Scientist: A methionine on a helix, next to an exposed strand, lies at the centre of this site on the PB1 domain of rat Next to BRCA1 gene 1 protein. The binder is a nanobody, numbered sequentially rather than by an antibody scheme.

The target is: QVTLNVTFKNETQSFLVSDPENTTWADVEAMVKVSFDLNTIQIKYLDEENEEISINSQGEYEEALKMANIKQGNQLQMQVHEG

The starting binder is: QVQLVETGGGLVQPGGSLRLSCTASGFTFSIYFMNWVRQAPGKGLEWLSGISGNGNMLTYADSVKGRFTISRDNAKNTLYLQMNSLQPDDTAVYFCAKDNIFIVDTDEPRRDNFYWGQGTQVTVSS

Backbone model:
Amino acid sequence: QVTLNVTFKNETQSFLVSDPENTTWADVEAMVKVSFDLNTIQIKYLDEENEEISINSQGEYEEALKMANIKQGNQLQMQVHEG
Amino acid sequence: QVQLVETGGGLVQPGGSLRLSCTASGFTFSIYFMNWVRQAPGKGLEWLSGISGNGNMLTYADSVKGRFTISRDNAKNTLYLQMNSLQPDDTAVYFCAKDNIFIVDTDEPRRDNFYWGQGTQVTVSS
């Protein structure tokens, strides 16, 4: 199980992913768009050094999940930008 | 043709509970992100909760977090909303909404592109 803590501007919303192996990046992206009422978004996560890393594919999402599991207690801090 | 039918609304006293159901047909229910939204008298639409097609990802608006629980049963093509600790401010028409991911490029927010059911009235009053 992993929690995605997603911030858009000053609003943070938590997304519970109960089975990460069966949840695609496309699902995550769609749910984030609806939850913040946005059409076009860019999503980044913060690595262990607080540097922003873009997620643009399933593979990049899976790498973010591995980092969350190993280093961040199954949580990801994510930022959403419009555009 | 897409159809969404909400049931389970009614009159309940403050602090009470209701379980809403939404029966879906006309599309492959299990692959679509589904939502609950509501509209209080004289107000705009308020998005409440969403759940992924396989049910493995979900989220809630702050106004209902901890009180409402979204779930789905893909074998029955049914979406649910368990509402606990209801208060008068929860009085609204509640809608089940399908994400219409193929409608883009409008000036309006993505939520305006939902396909909705007819709604079910929830009234919380002493």

Colleague: Every structure here is computed, and every statement about binding is inferred from those models without measurement. Each mutant is built on the best design so far, the incumbent, and compared with it.

Scientist: In the binder's CDR3, Glu108 hydrogen-bonds through its backbone to target Asn39. What does p.Glu108Tyr do?

Colleague: Predicted affinity falls, and no reliable pose emerges. Tyrosine has the same backbone groups, so the old contact doesn't explain the loss.

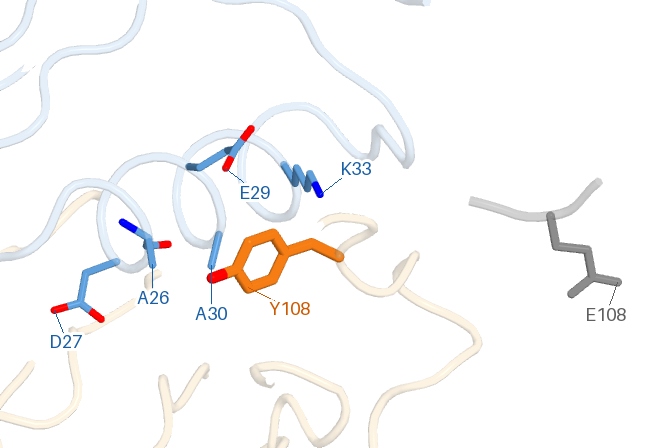
Here p.Glu108Tyr is overlaid on the incumbent's pose, with the old side chain gray, the new one orange, and target Asp27, Glu29 and Lys33 blue. Here and below, any dashes link polar atoms that lie close in one sampled model; the description keeps to bonds found in a majority of the models.

Scientist: CDR2's Asn56 pairs backbones with target Ser18 and rests against Asp19. How does p.Asn56Asp fare?

Colleague: It brings a large predicted loss, with no dependable placement. A negative charge beside target Asp19 is probably repelled.

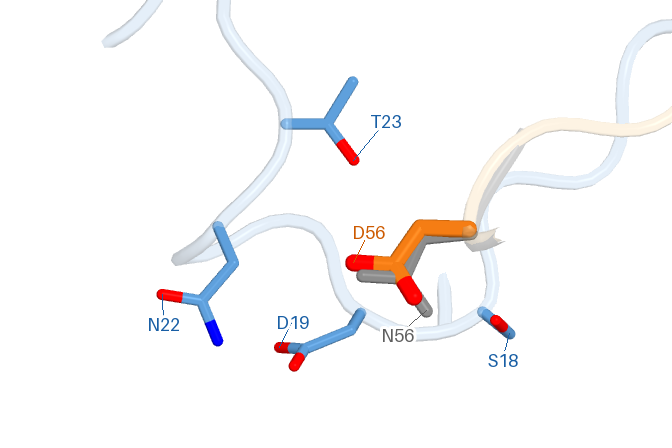
The edit p.Asn56Asp is shown with target Ser18, Asp19, Asn22 and Thr23.

Scientist: And p.Arg111Lys? This CDR3 arginine hydrogen-bonds to the backbone of target Val34 and Ser35 and touches Asp37.

Colleague: The mutant is predicted to bind more weakly, and its pose is uncertain. Lysine keeps the charge but may not span the carbonyls at the helix end as arginine's broad guanidinium can.

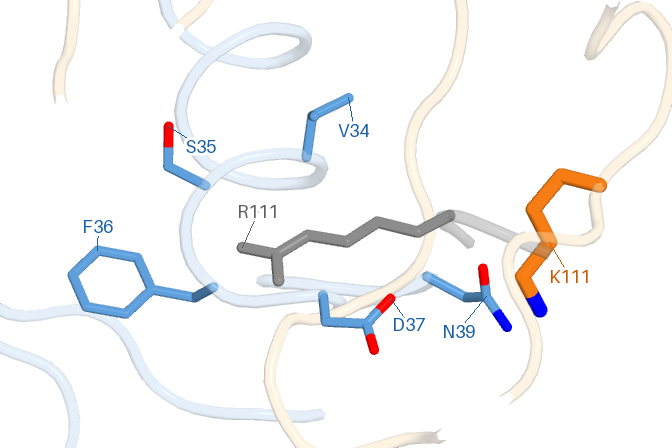
On the incumbent's pose, p.Arg111Lys appears beside target Val34, Ser35 and Asp37.

Scientist: CDR3's Asp99 only grazes target Val34. What about p.Asp99Glu?

Colleague: It is predicted to be harmless but no better, so the incumbent stays. Glu99 packs against Val34 and the pose shifts: binder Ile103 meets target Ala26 and Ala30, binder Pro109 meets Ala30, and framework Trp47 leaves target Ser35. These changes may cancel out.

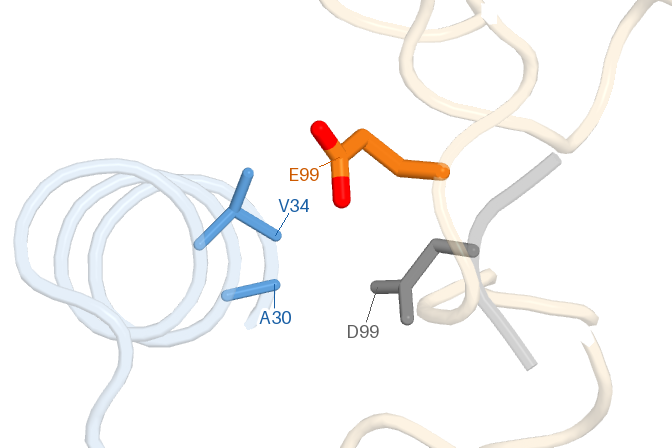
Target Ala30 and Val34 are drawn around p.Asp99Glu.

Scientist: CDR3's Arg110 lies against target Lys33 and Val34. What follows from p.Arg110Lys?

Colleague: It comes out behind in the prediction, without a settled pose. Charge is conserved, which suggests that arginine's reach or flat tip matters.

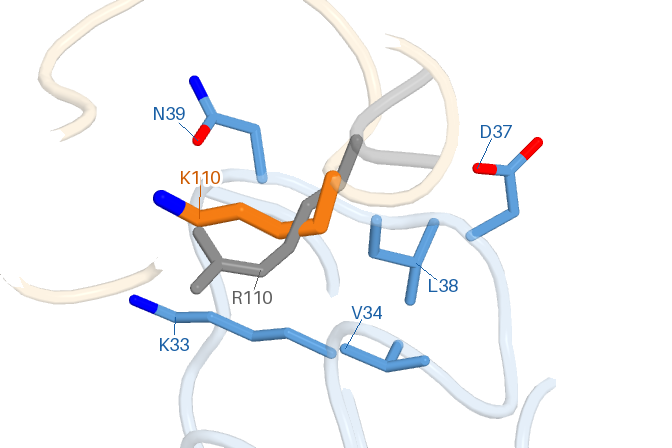
This view shows p.Arg110Lys with target Lys33, Val34 and Asp37.

Scientist: Back at binder Asn56, the backbone partner of target Ser18, how does p.Asn56Pro do?

Colleague: Predicted affinity falls steeply, and the complex is unresolved. Proline lacks an amide hydrogen and restricts the backbone, either of which could spoil that pairing.

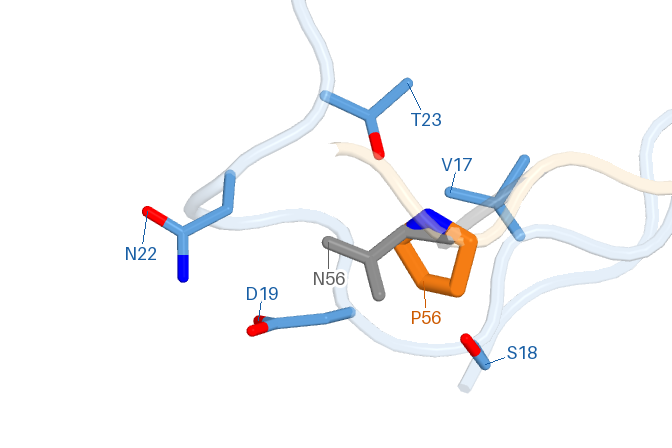
The incumbent's pose carries p.Asn56Pro near target Val17, Ser18 and Asp19.

Scientist: CDR2's Thr59 hydrogen-bonds to target Gln13 and the Ser14 backbone, and touches Phe15 and the central Met31. What of p.Thr59Tyr?

Colleague: The predicted loss is large. No trustworthy pose is available, but the ring may be too bulky to sit comfortably where strand and helix meet.

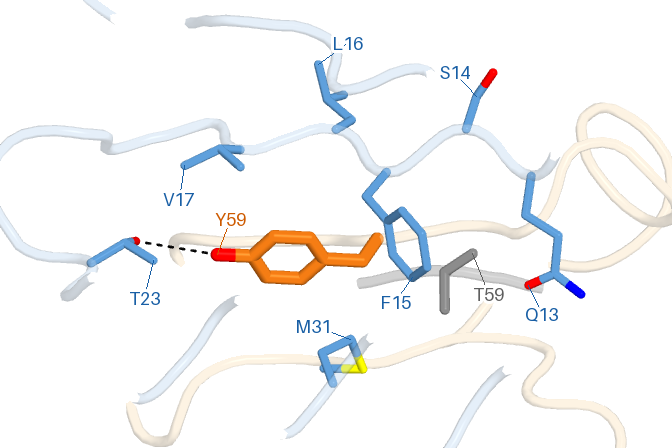
Target Gln13, Ser14, Phe15 and Met31 surround p.Thr59Tyr.

Scientist: Consider p.Phe33Leu/p.Asn56Ser/p.Thr59Val. CDR1's Phe33 covers target Met31 and Val34, binder Asn56 adjoins target Ser18 and Asp19, and binder Thr59 bridges strand and helix.

Colleague: This gives a large predicted gain and becomes the incumbent. Leu33 adds target Ala30 to its packing, while Ser56 keeps the backbone pairing and adds a hydrogen bond to target Thr23. Val59 retains target Phe15 and Met31, although threonine's hydrogen bonds go, as does one from binder Tyr60 to target Gln13. Compact side chains may seat better on this largely nonpolar patch, but no edit can be credited alone.

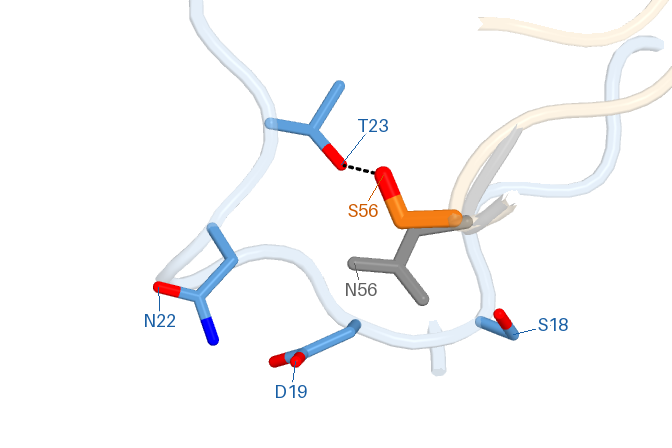
The p.Asn56Ser edit is pictured with target Ser18, Asp19 and Thr23.

Scientist: Binder Arg110 now touches target Val34 and the like-charged Lys33, and its backbone bonds to Asp37. What happens with p.Arg110Ala?

Colleague: The edit is predicted to be harmful. Alanine makes no lasting target contact, so arginine's interactions apparently outweigh any repulsion.

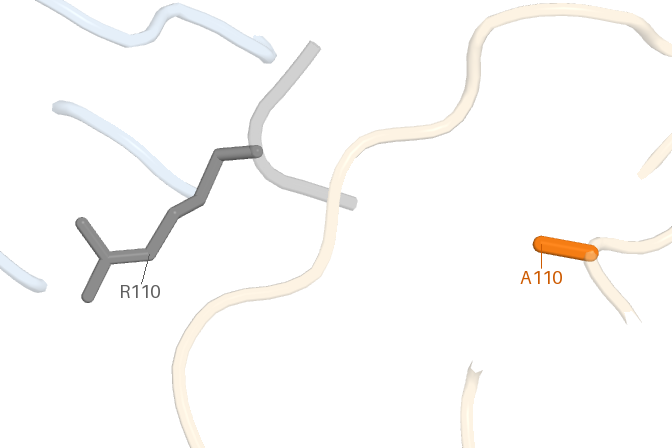
For p.Arg110Ala, the earlier binder is overlaid on the new pose, with no target residue near enough to draw.

Scientist: Binder Arg111 bonds to the target backbone at Val34 and Ser35, and its own backbone bonds to target Asp37. How about p.Arg111Tyr?

Colleague: Predicted affinity drops. Tyrosine touches Asp37 but loses those hydrogen bonds, probably loosening the hold on the helix end. Binder Leu33 also leaves target Val34, and binder Met57 trades target Phe15 for Asp27.

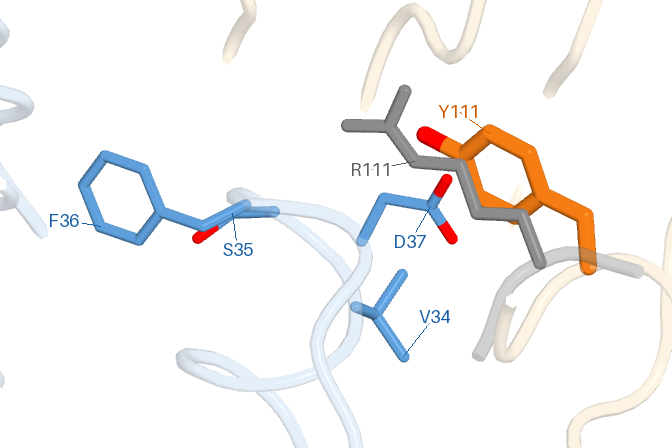
Target Val34, Ser35, Phe36 and Asp37 accompany p.Arg111Tyr.

Scientist: Take p.Met57Leu/p.Leu58Thr/p.Val59Tyr in CDR2. Met57 nestles among target Phe15, Val17, Thr23, Val28 and Met31. Leu58 pairs backbones with target Leu16, and Val59 touches target Phe15 and Met31.

Colleague: It comes out far behind in the prediction, with no credible pose. Tyr59 was already unfavorable alone and might suffice here, so the other edits can't be judged separately.

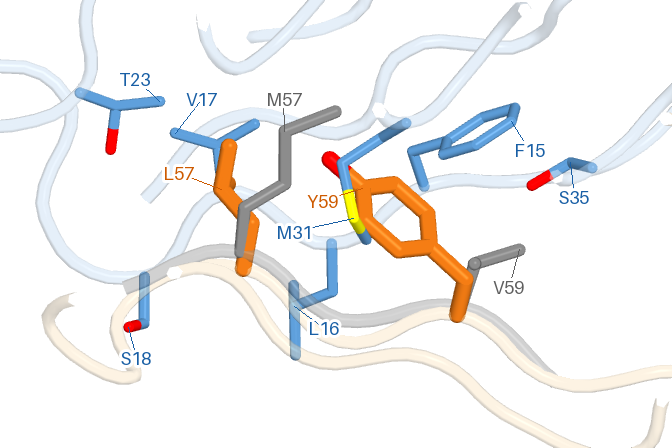
Overlaid on the incumbent's pose, p.Met57Leu/p.Val59Tyr appears with target Phe15, Val17 and Met31.

Scientist: What does p.Arg110Tyr do to the binder position beside target Lys33, Val34 and Asp37?

Colleague: It produces a predicted loss. Tyrosine finds no stable contact, suggesting that bulk alone cannot replace the long, flexible arginine.

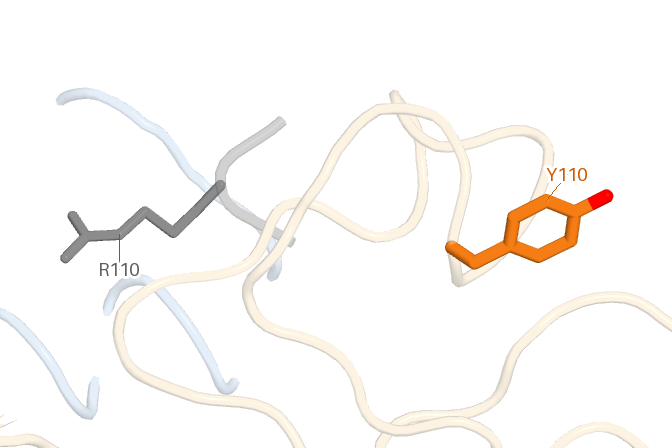
The earlier binder is superposed on the p.Arg110Tyr pose, with no target residue in drawing range.

Scientist: CDR3's Ile101 has no consistent contact with the target. And p.Ile101Gly?

Colleague: Predicted affinity rises, and the edit is carried forward. Glycine makes no consistent contact either, so contacts don't explain the gain. It may let the loop bend more favorably.

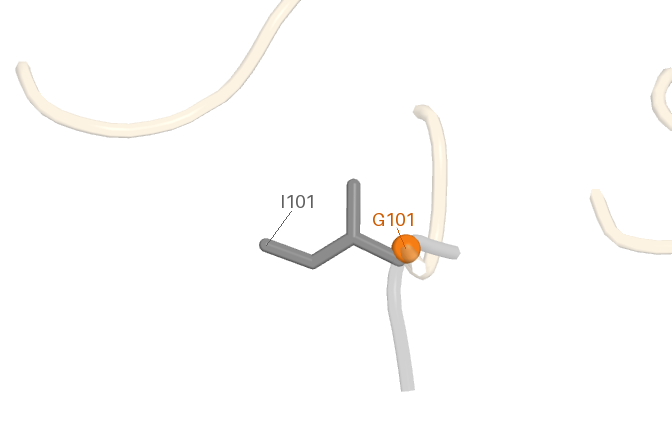
The site of p.Ile101Gly is shown with no target residue close enough to include.

Scientist: In p.Ile51Trp/p.Met57Trp/p.Arg111Met, binder Ile51 of CDR2 starts out just brushing target Met31. Binder Met57 sits between strand and helix, and binder Arg111 holds the helix end.

Colleague: This mutant is predicted to bind far more weakly and cannot be placed reliably. The tryptophans may crowd the interface, and methionine lacks arginine's side-chain donors, but their shares are unknown.

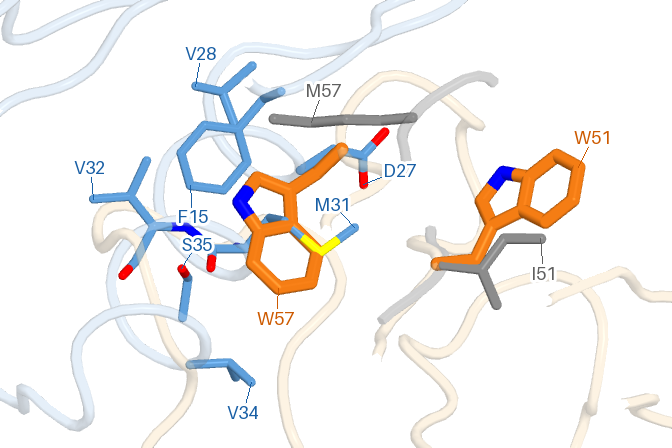
The incumbent's pose displays p.Ile51Trp/p.Met57Trp with target Phe15, Val28 and Met31.

Scientist: CDR2's Ser52 has only glancing contact with target Met31. What comes of p.Ser52Asn?

Colleague: It is predicted to bind more tightly and becomes the incumbent. Asn52 hydrogen-bonds to Asp27 on the target helix, probably because its amide reaches farther than serine's hydroxyl.

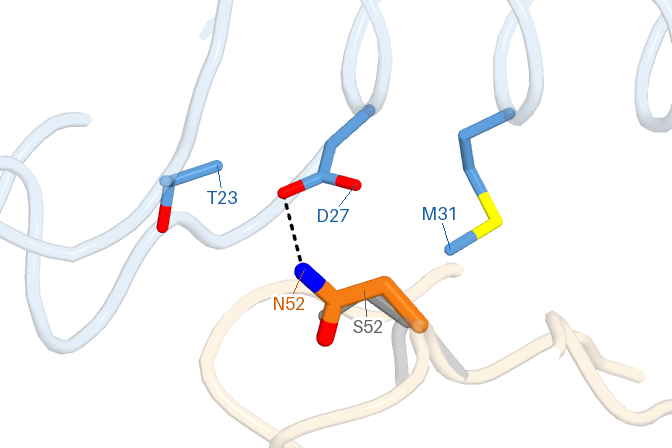
Target Thr23, Asp27 and Met31 frame p.Ser52Asn.

Scientist: Binder Glu108 now hardly reaches target Asn39. How does p.Glu108Arg compare?

Colleague: Predicted affinity is essentially unchanged, so glutamate stays. Arginine also just skims Asn39, suggesting that charge matters little here.

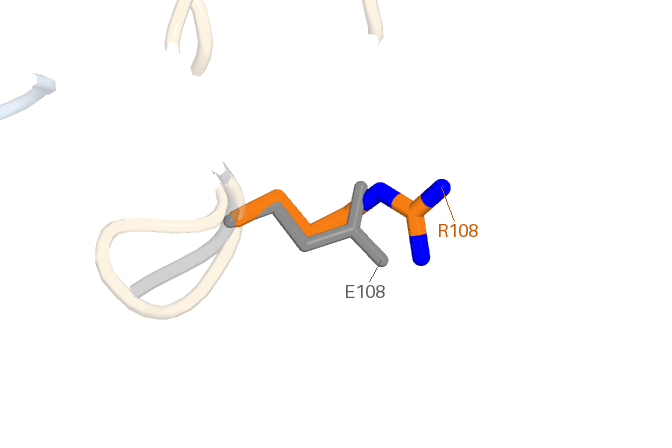
This close-up of p.Glu108Arg has no target residue within drawing distance.

Scientist: What about p.Leu33Tyr/p.Ile103Gln/p.Thr106Gln? Binder Leu33 covers target Ala30, Met31 and Val34. In CDR3, Ile103 grazes target Asn39, and Thr106 bonds to it through the backbone.

Colleague: There is a large predicted loss. Tyr33 bonds to target Asp27 and the Ala26 backbone but leaves Met31 and Val34. Gln103 bonds to target Lys33, Thr40 and the Asn39 backbone, while Gln106 keeps only faint contact. Binder Val59 also loses target Met31. The new polar bonds seemingly fail to repay the lost nonpolar packing, though no edit is isolated.

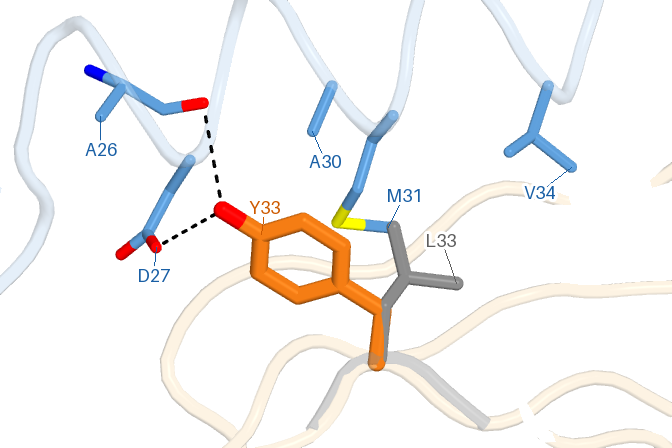
The p.Leu33Tyr edit is drawn with target Ala26, Asp27, Ala30, Met31 and Val34.

Scientist: CDR3's Phe114 leans on target Val34. What does p.Phe114Ile give?

Colleague: Predicted affinity falls sharply, and isoleucine has no steady hold on the target. Binder Arg111 gains a salt bridge to target Asp37 but loses its bond to Val34, and binder Thr106 and Arg110 lose their backbone bonds to the target. The ring probably helps position the whole loop.

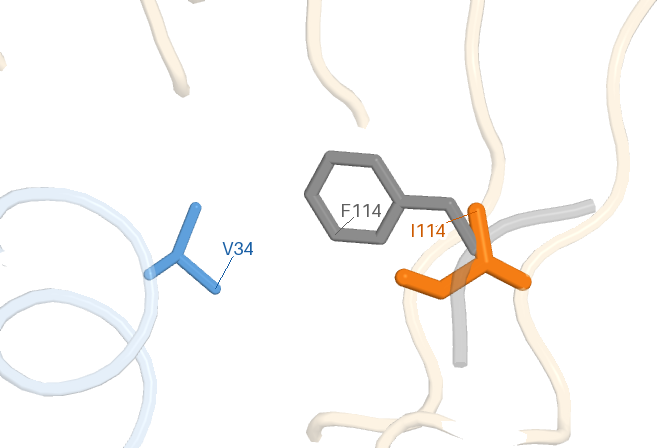
Target Val34 is shown beside p.Phe114Ile.

Scientist: And p.Ser56His/p.Val59Tyr/p.Arg110Trp? Binder Ser56 bonds to target Ser18 and Thr23, Val59 touches target Phe15 and Met31, and Arg110 contacts target Lys33, Val34 and Asp37.

Colleague: The combination is predicted to be very harmful. His56 adds a bond to target Ser18 but loses Thr23. Tyr59 spreads onto target Gln13 and Ser35, while binder Trp47 loses Ser35. Trp110 keeps target Lys33 and Val34 but gives up Asp37. Tyr59 is again a suspect, although any of these edits could contribute.

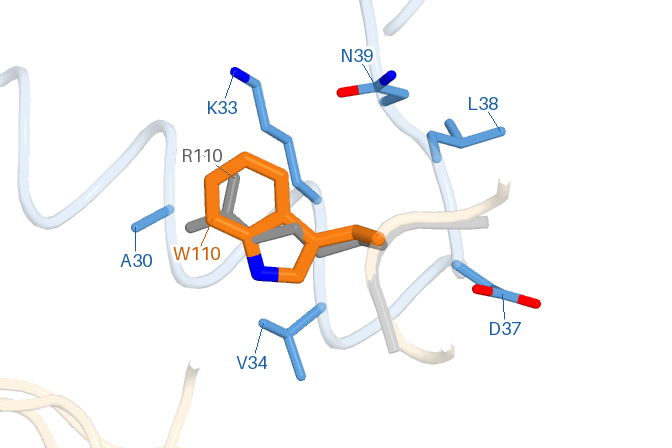
The p.Arg110Trp edit appears with target Lys33, Val34 and Asp37.

Scientist: Which design is best overall?

Colleague: The one carrying p.Phe33Leu/p.Ser52Asn/p.Asn56Ser/p.Thr59Val/p.Ile101Gly, which is predicted to bind far more tightly than the start.

Its sequence is: QVQLVETGGGLVQPGGSLRLSCTASGFTFSIYLMNWVRQAPGKGLEWLSGINGNGSMLVYADSVKGRFTISRDNAKNTLYLQMNSLQPDDTAVYFCAKDNGFIVDTDEPRRDNFYWGQGTQVTVSS

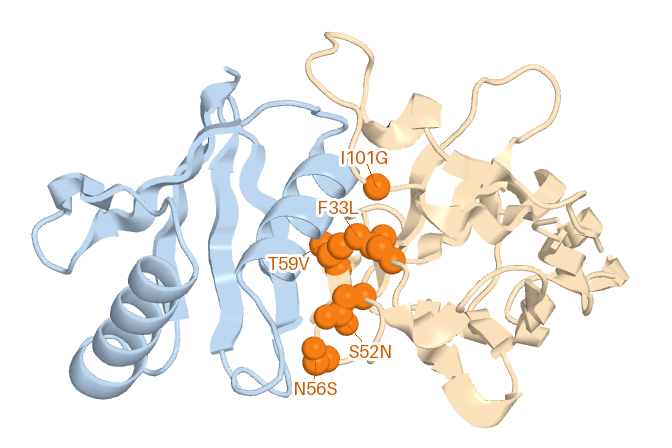
The whole complex shows the target in pale blue and the binder in pale orange, with side chains that differ from the start as orange spheres.

Scientist: So what does this target want from a binder?

Colleague: The predictions favor close nonpolar packing over target Phe15, Met31 and Val34. The binder supplies a flexible Met57, modest aliphatic side chains at 33 and 59, and an aromatic Phe114, with framework Trp47 alongside. Leu33, Ser56 and Val59 are supported only as a set, and Met57 is never changed alone.

Around that patch, they favor backbone pairing from binder 56 and 58 to target Ser18 and Leu16, a small neutral side chain at 56, and an amide at 52 reaching target Asp27. In CDR3, they prefer arginines at 110 and 111 by the helix end, and glycine at 101.

They disfavor aspartate or proline at binder 56, tyrosine at 59 or 108, isoleucine at 114, and even lysine in place of either arginine. Extra hydrogen bonds look like a poor trade in these models when they come at the cost of packing on target Met31 and Val34.